Biochemist: A phenylalanine on a strand sits at the heart of this site on a bacterial LuxR family transcriptional regulator.

The target sequence is: MLNQVIYSNSLNLNSYNLIDGPVFIKDKLGRYLWANSFFIGHSAGYGSLGDIVNKIDTDFPWHEYADELRLHDKSVIETQQSQNHFEQIVRHDNTFVNILSRKSPLIDNHGKLMGLIGFSIALPQAKGITVLSKRENECIRLLSKGYTDKKIAKQLSISPRTVETHLTAAKRKLDVTTRAELIALFCRVYP

The starting minibinder, 64 residues long, is: MTQEEQDELFFRLFMKKYGKVPLDSSKKKIKKQLKKFLKQFGDDILEILEVIFGKSIIKKFLKE

Structure prediction before any mutation:
Amino acid sequence: MLNQVIYSNSLNLNSYNLIDGPVFIKDKLGRYLWANSFFIGHSAGYGSLGDIVNKIDTDFPWHEYADELRLHDKSVIETQQSQNHFEQIVRHDNTFVNILSRKSPLIDNHGKLMGLIGFSIALPQAKGITVLSKRENECIRLLSKGYTDKKIAKQLSISPRTVETHLTAAKRKLDVTTRAELIALFCRVYP
Amino acid sequence: MTQEEQDELFFRLFMKKYGKVPLDSSKKKIKKQLKKFLKQFGDDILEILEVIFGKSIIKKFLKE
């Protein structure tokens, strides 16, 4: 049983501006159909709904995360079940944000799947995590999954020496001395 | 963690952020804050919460 129902745009959508957090609607292909004021201004840096309609995640400041967002969206569409996901985005002001997102199938009054509606909550950043570079984050994420430096290097198309450089920099930035400490700290922040 | 447990955690995180209700609060305390939201924002907030969190989660906490 789907737990979401299509709401009339004229009746319900303006009420989502009461939420001090992003609310958005995407079609089945990931194109934005609607978003609340928080999404438009605070997250995306635009002035009106017309600025975001028909755009996809690659068109926004968080384009680097678009593939993962799309995978989560596809899972909701394919299963037609609401799902919670840990996700990452970058706002228009370059603020990196870890989020917990809930995405739900959006069904019209005739039972036709139109896409999804989403809402997210910004999670607190652990001290130090926000200073890591993109490459440092990528290296630690793969390391936490059990990848060797060689496999990380192949995955990211860099040398194993460069992987070690990133992990050394990450340890320094997070004030830890071992890879086990680095993994433990990272996993505590990104569960 | 079951889907129901994940859904409740997500709702409790919302209540903590926007209602200032600790994560481990009783259903009675959450219900009180949820009723406070309904008084402040009218029926529109109920519809929004039901869309975001599902009717079953919202009814669970509004139930006597």

How do they meet?

Structural biologist: That residue is target F119, approached by binder F10 and F14 from helix 1 and I52 from helix 3. Binder D7, Y18 and D44 add polar contacts. All the structures and binding changes here are computed by a model that assesses predicted interfaces, and none is measured.

Biochemist: The first step is K27V, in binder helix 2. What happens?

Structural biologist: It is predicted to weaken binding. The lysine has no lasting contact with the target, yet the valine variant cannot be placed reliably. The contacts do not explain this.

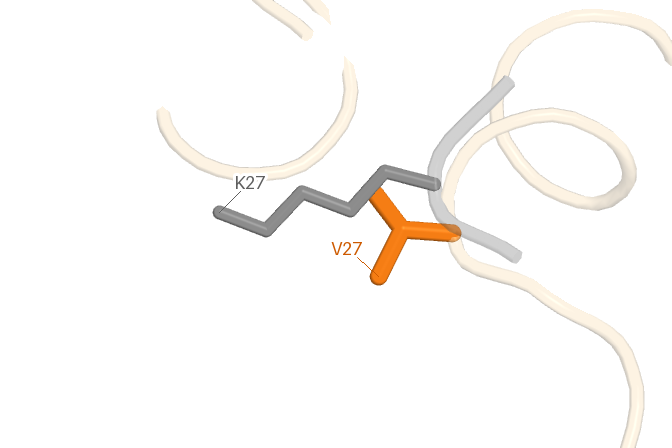
Binder substitution K27V, with the old side chain gray and the new one orange; target residues, blue in close-ups, are too distant to appear here. Only one of the repeated predictions is pictured each time, with dashes for its possible hydrogen bonds; the text counts only contacts that most of the models share.

Biochemist: What about D7N/L13T/F14M/E50Q, across helices 1 and 3?

Structural biologist: That set is predicted to be damaging. Binder D7 hydrogen bonds to target N84 and forms a salt bridge with target R102, F14 rests against target F119, and binder L13 and E50 only graze the surface. The variant's placement is uncertain. Losing the charge or the ring could matter, but neither is isolated.

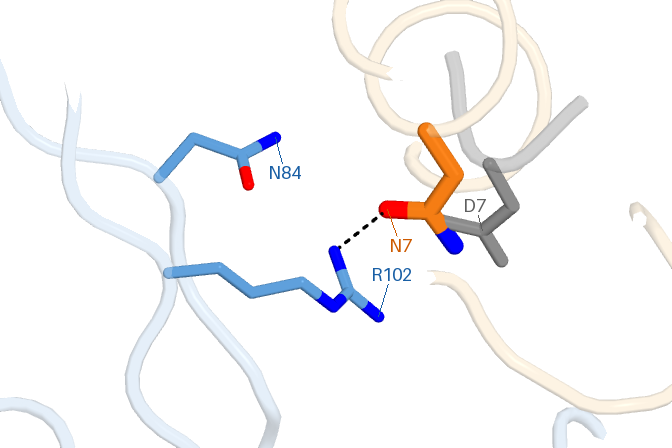
Binder D7N with target N84 and R102.

Biochemist: And D7H/L13Y/E47H/I52R, on the same helices?

Structural biologist: It is predicted to impair binding, and no dependable arrangement emerges. Besides removing the acid at binder position 7, it puts arginine where I52 meets target F119 and bonds through its backbone to target R102. A positive charge there may be unwelcome, though any of these substitutions could contribute.

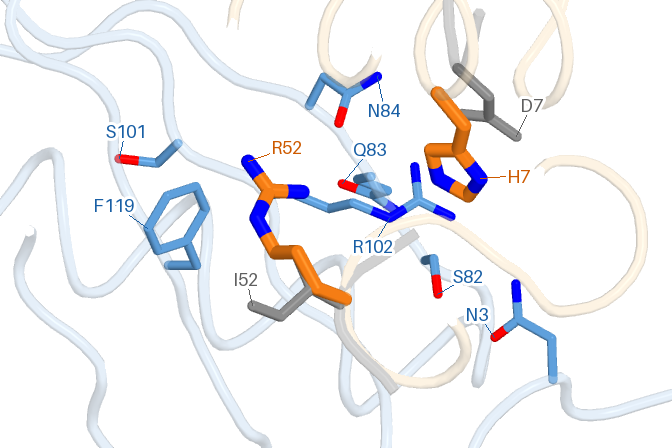
Binder I52R and D7H, overlaid on the earlier pose, with target N3, S82, Q83, N84, S101, R102 and F119.

Biochemist: How does D44N, in helix 3, fare?

Structural biologist: Weaker binding is predicted. Binder D44 lies against target S15 and hydrogen bonds to it, while the variant has no trustworthy placement. Asparagine is similar in size, so the charge may matter, perhaps by making a better acceptor for the serine.

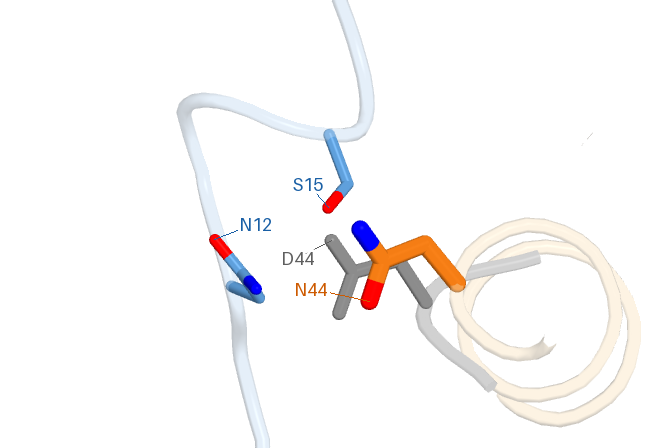
Binder D44N with target N12 and S15.

Biochemist: What does E47Y do, a turn further along?

Structural biologist: This substitution is predicted to be damaging, so the starting design remains the running best. Binder E47 has no consistent target partner, and the tyrosine variant's position is unresolved, leaving the cause unclear.

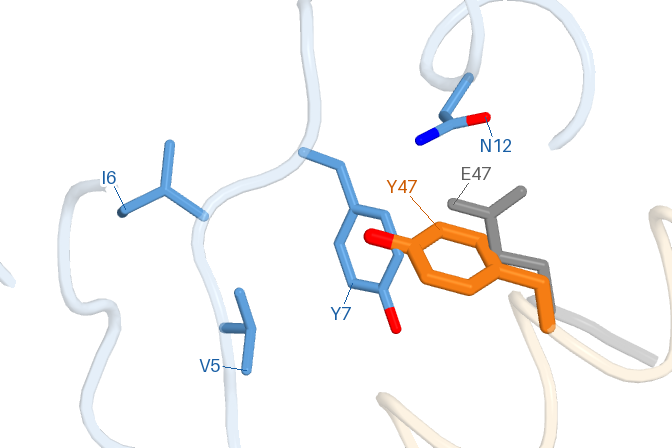
Binder E47Y, overlaid on the earlier pose, with target V5, I6, Y7 and N12.

Biochemist: Next comes K27V/E47K/I52L/S56E, spanning helices 2 to 4.

Structural biologist: It is predicted to improve binding and becomes the running best. Binder L52 keeps the contact with target F119 and the backbone bond to R102, and also reaches target Y16 and I19. Binder K47 brushes target Y16, E56 brushes target M1, and V27 has no regular partner. Binder V51 and F53 gain contacts with target V5 and F119, respectively. Leucine's shape may suit this hydrophobic patch, but the credit belongs to the set. All four carry forward, including K27V, which is unfavorable alone.

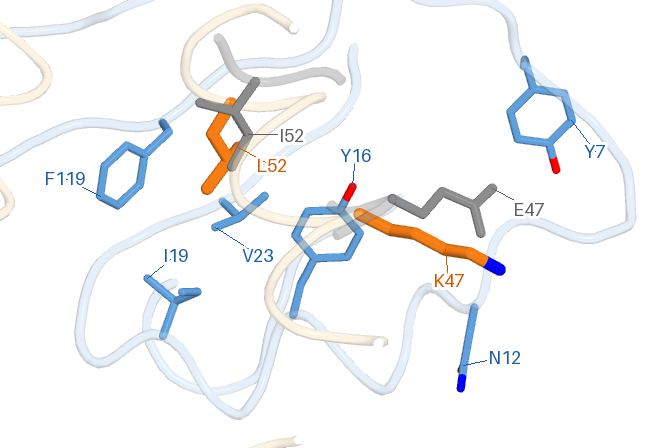
Binder I52L and E47K with target Y7, N12, Y16, I19, V23 and F119.

Biochemist: From there, what about F41A/L52Y?

Structural biologist: The pair is predicted to weaken binding sharply. Binder F41, in helix 2, only skims target L18, whereas L52 nestles among target Y16, I19 and F119. The variant cannot be positioned with confidence. Tyrosine may be too bulky or polar for that patch, and alanine might undermine the binder's own packing.

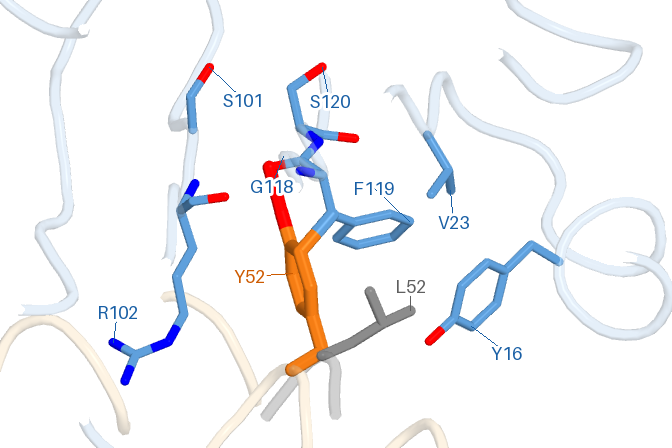
Binder L52Y with target Y16, V23, S101, R102, G118, F119 and S120.

Biochemist: And D7A/F41Y?

Structural biologist: That step is predicted to impair binding. Binder A7 only grazes target N84 and R102, without the hydrogen bond or salt bridge, while Y41 settles against target L18. The binder shifts: its Q3 and Q6 engage target N84 and its L9 meets target L100, but V51 loses target V5 and L52 loses target I19. The new contacts apparently do not repay the losses.

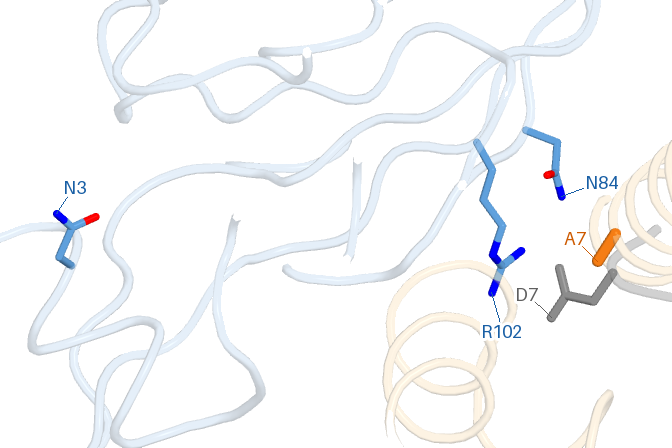
Binder D7A with target N3, N84 and R102.

Biochemist: What comes of Y18G/L52M?

Structural biologist: It is predicted to be severely damaging, with no reliable bound arrangement. Binder Y18, in helix 1, lies against target D20 and hydrogen bonds to its backbone. Glycine removes that side chain and may loosen the helix, while methionine puts a more flexible chain in leucine's hydrophobic site. Their effects cannot be separated.

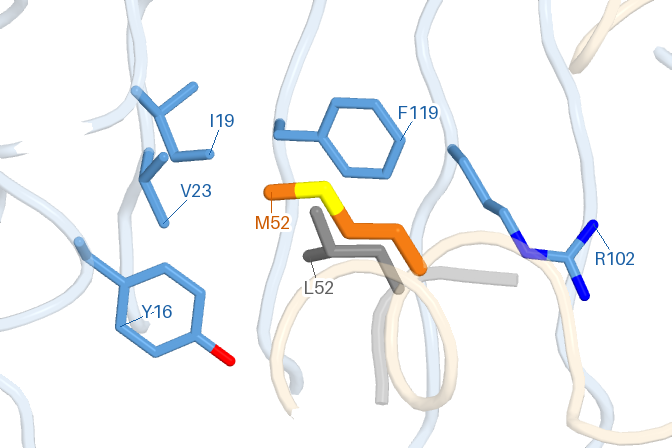
Binder L52M with target Y16, I19, V23, R102 and F119.

Biochemist: How about F53L, in helix 3?

Structural biologist: This one is predicted to strengthen binding greatly, and it joins the running best. Leucine contacts target F119 just as phenylalanine does, but its neighbors change. Binder Y18 gains target F119, V51 trades target V5 for L11, and L52 gains target V23 while losing its backbone bond to R102. The smaller side chain plausibly lets the surrounding hydrophobic residues seat better.

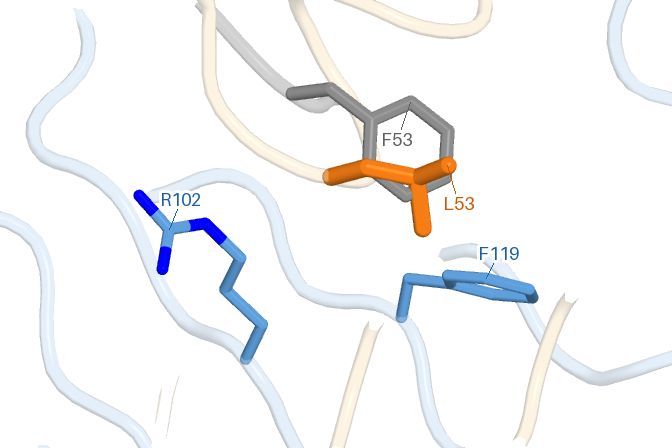
Binder F53L with target R102 and F119.

Biochemist: Then I48L/E50Q, also in helix 3?

Structural biologist: Binding is predicted to weaken. Binder L48 meets the same target residues as I48, namely S15, Y16 and I19, and binder Y18 gains target I19. In the running best, E50 makes a backbone hydrogen bond to target Q4, which Q50 lacks. That loss or leucine's different branching could be responsible.

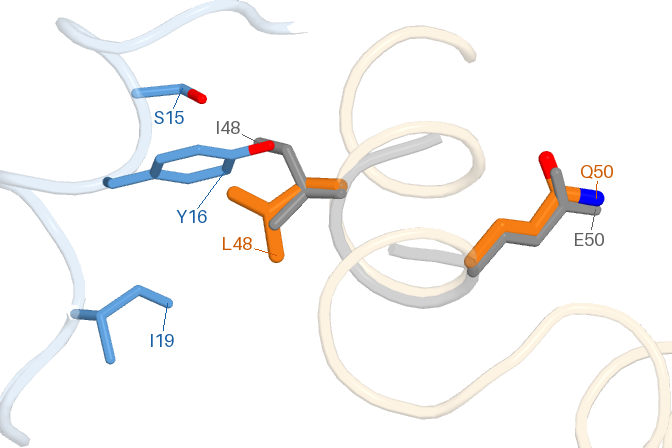
Binder I48L and E50Q with target S15, Y16 and I19.

Biochemist: What does F14W do in helix 1?

Structural biologist: It is predicted to impair binding substantially. Tryptophan still touches target F119, but the binder moves. Its Y18 loses target F119 and its V51 loses target I117, although its M1 picks up target F86. The larger ring seems to push the binder out of its close fit.

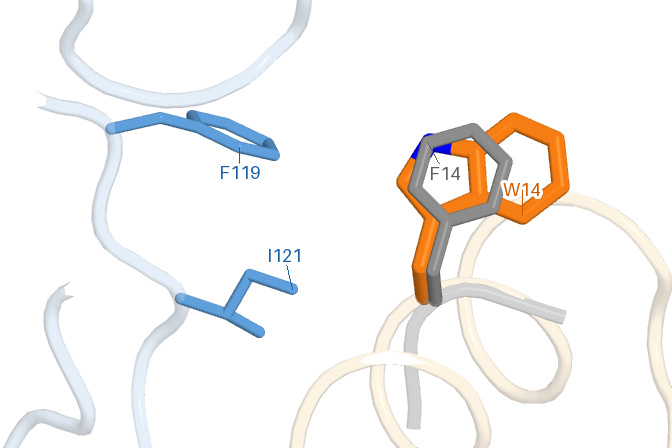
Binder F14W with target F119 and I121.

Biochemist: And Q3R/F10D, on that helix too?

Structural biologist: Together they are predicted to be highly damaging. Binder Q3 only brushes target S82 and N84, but F10 spreads across target L100, S101, R102, F119 and I121. The variant has no convincing placement. A small, charged aspartate probably suits this largely nonpolar surface poorly, though Q3R may contribute.

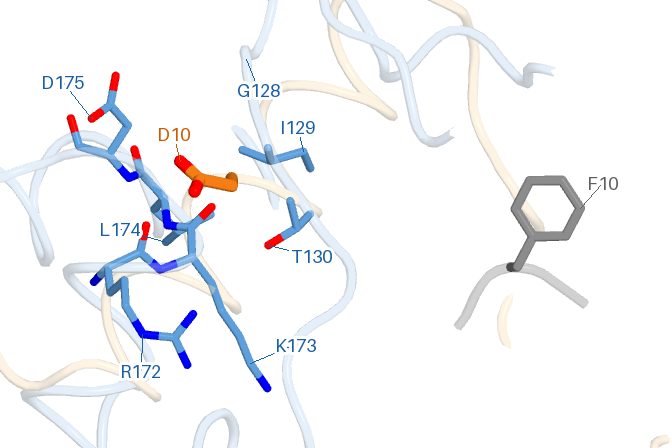
Binder F10D, overlaid on the earlier pose, with target G128, I129, T130, R172, K173, L174 and D175.

Biochemist: What about F10G alone?

Structural biologist: Much weaker binding is predicted, and the bound arrangement is again uncertain. This time the effect belongs to binder position 10. Glycine leaves nothing to cover the target's strands and may also destabilize the helix. Both replacements are consistent with a need for the ring's hydrophobic bulk.

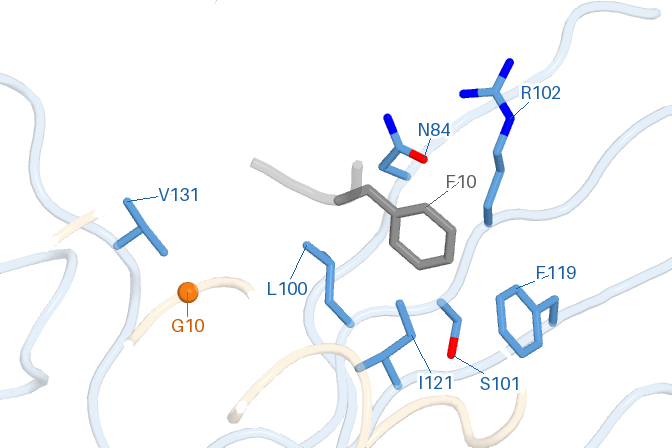
Binder F10G, overlaid on the earlier pose, with target N84, L100, S101, R102, F119, I121 and V131.

Biochemist: How does L13V/L52I compare?

Structural biologist: It is predicted to be tolerated, with about the same binding, so the running best stands. Binder V13, like L13 at this stage, rests on target L100 and I121. Binder I52 keeps target Y16, I19 and F119 but loses V23, while binder K17 gains target I121. This cautions against crediting the earlier gain to I52L alone.

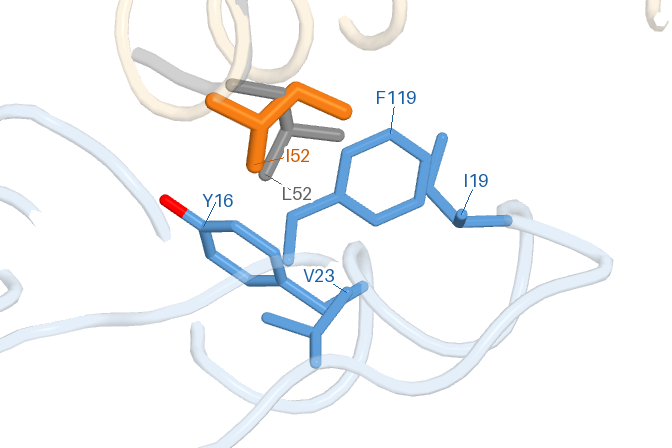
Binder L52I with target Y16, I19, V23 and F119.

Biochemist: And E50H?

Structural biologist: Binding is predicted to be essentially unchanged, and the substitution is not kept. The backbone bond to target Q4 disappears and the binder shifts, its Y18 gaining target I19 and its L53 losing target F119. That bond therefore looks dispensable, which points tentatively to I48L in the I48L/E50Q result.

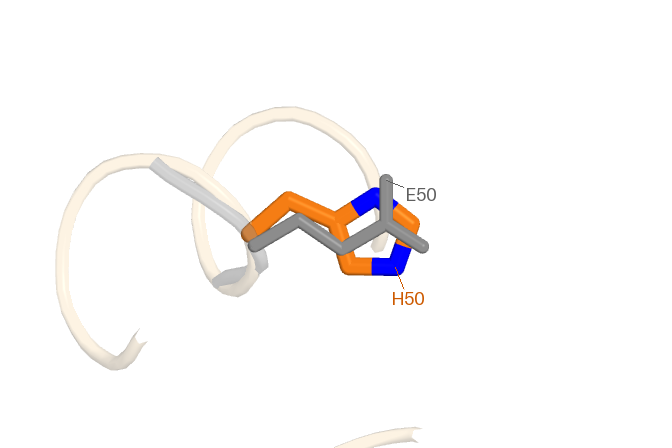
Binder E50H, with no target residue near enough to draw.

Biochemist: What happens with G19V/F37Y, in helices 1 and 2?

Structural biologist: The pair is predicted to be advantageous and becomes the running best. Neither position holds a target contact before or after. Elsewhere, binder D44 and K47 take up target L11 as V51 releases it, and binder L52 gains target I117. An adjustment within the binder's fold is possible, but direct contacts do not explain the gain.

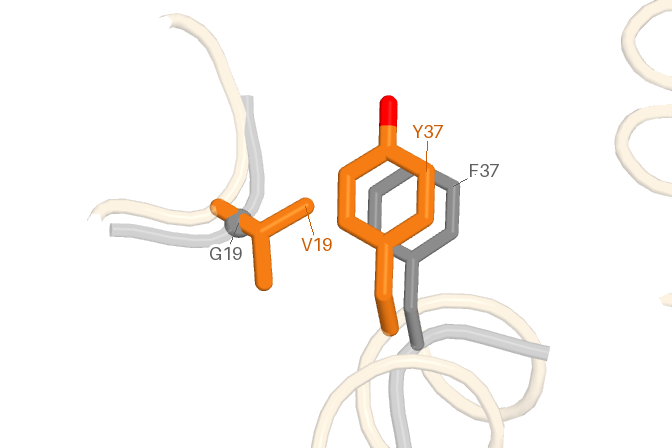
Binder G19V and F37Y, with no target residue near enough to draw.

Biochemist: Which design comes out best overall?

Structural biologist: The one carrying G19V/K27V/F37Y/E47K/I52L/F53L/S56E, which is predicted to bind far better than the start and has a confidently modelled interface.

Its sequence is: MTQEEQDELFFRLFMKKYVKVPLDSSVKKIKKQLKKYLKQFGDDILKILEVLLGKEIIKKFLKE

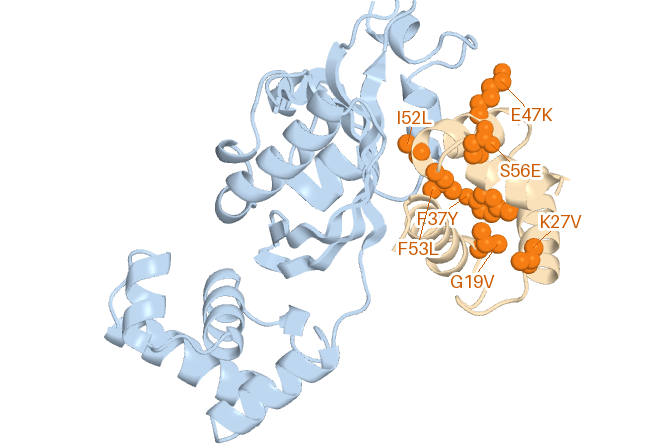
The whole final complex, with the target pale blue, the binder pale orange and side chains that differ from the start as orange spheres.

Biochemist: So what does this target want from a binder?

Structural biologist: The predictions favor closely fitted hydrophobic side chains around target F119. On binder helix 1, that means phenylalanine at 10 to cover the strands, phenylalanine rather than tryptophan at 14, and tyrosine at 18 to reach target D20 and F119. On helix 3, they favor aliphatic residues: I48, V51 and L52 over the patch formed by target Y16, I19, V23 and I117, and leucine rather than phenylalanine at 53, the clearest single gain. Isoleucine also appears acceptable at 52.

Around that core, they favor aspartate at binder position 7, facing target N84 and R102, and aspartate over asparagine at 44, while 50 accepts histidine. They argue against stripping the ring from 10, enlarging 14 or putting tyrosine at 47. Replacing binder D7 or Y18, or placing arginine, tyrosine or methionine at 52, also looks unfavorable, though that evidence comes only from combined substitutions.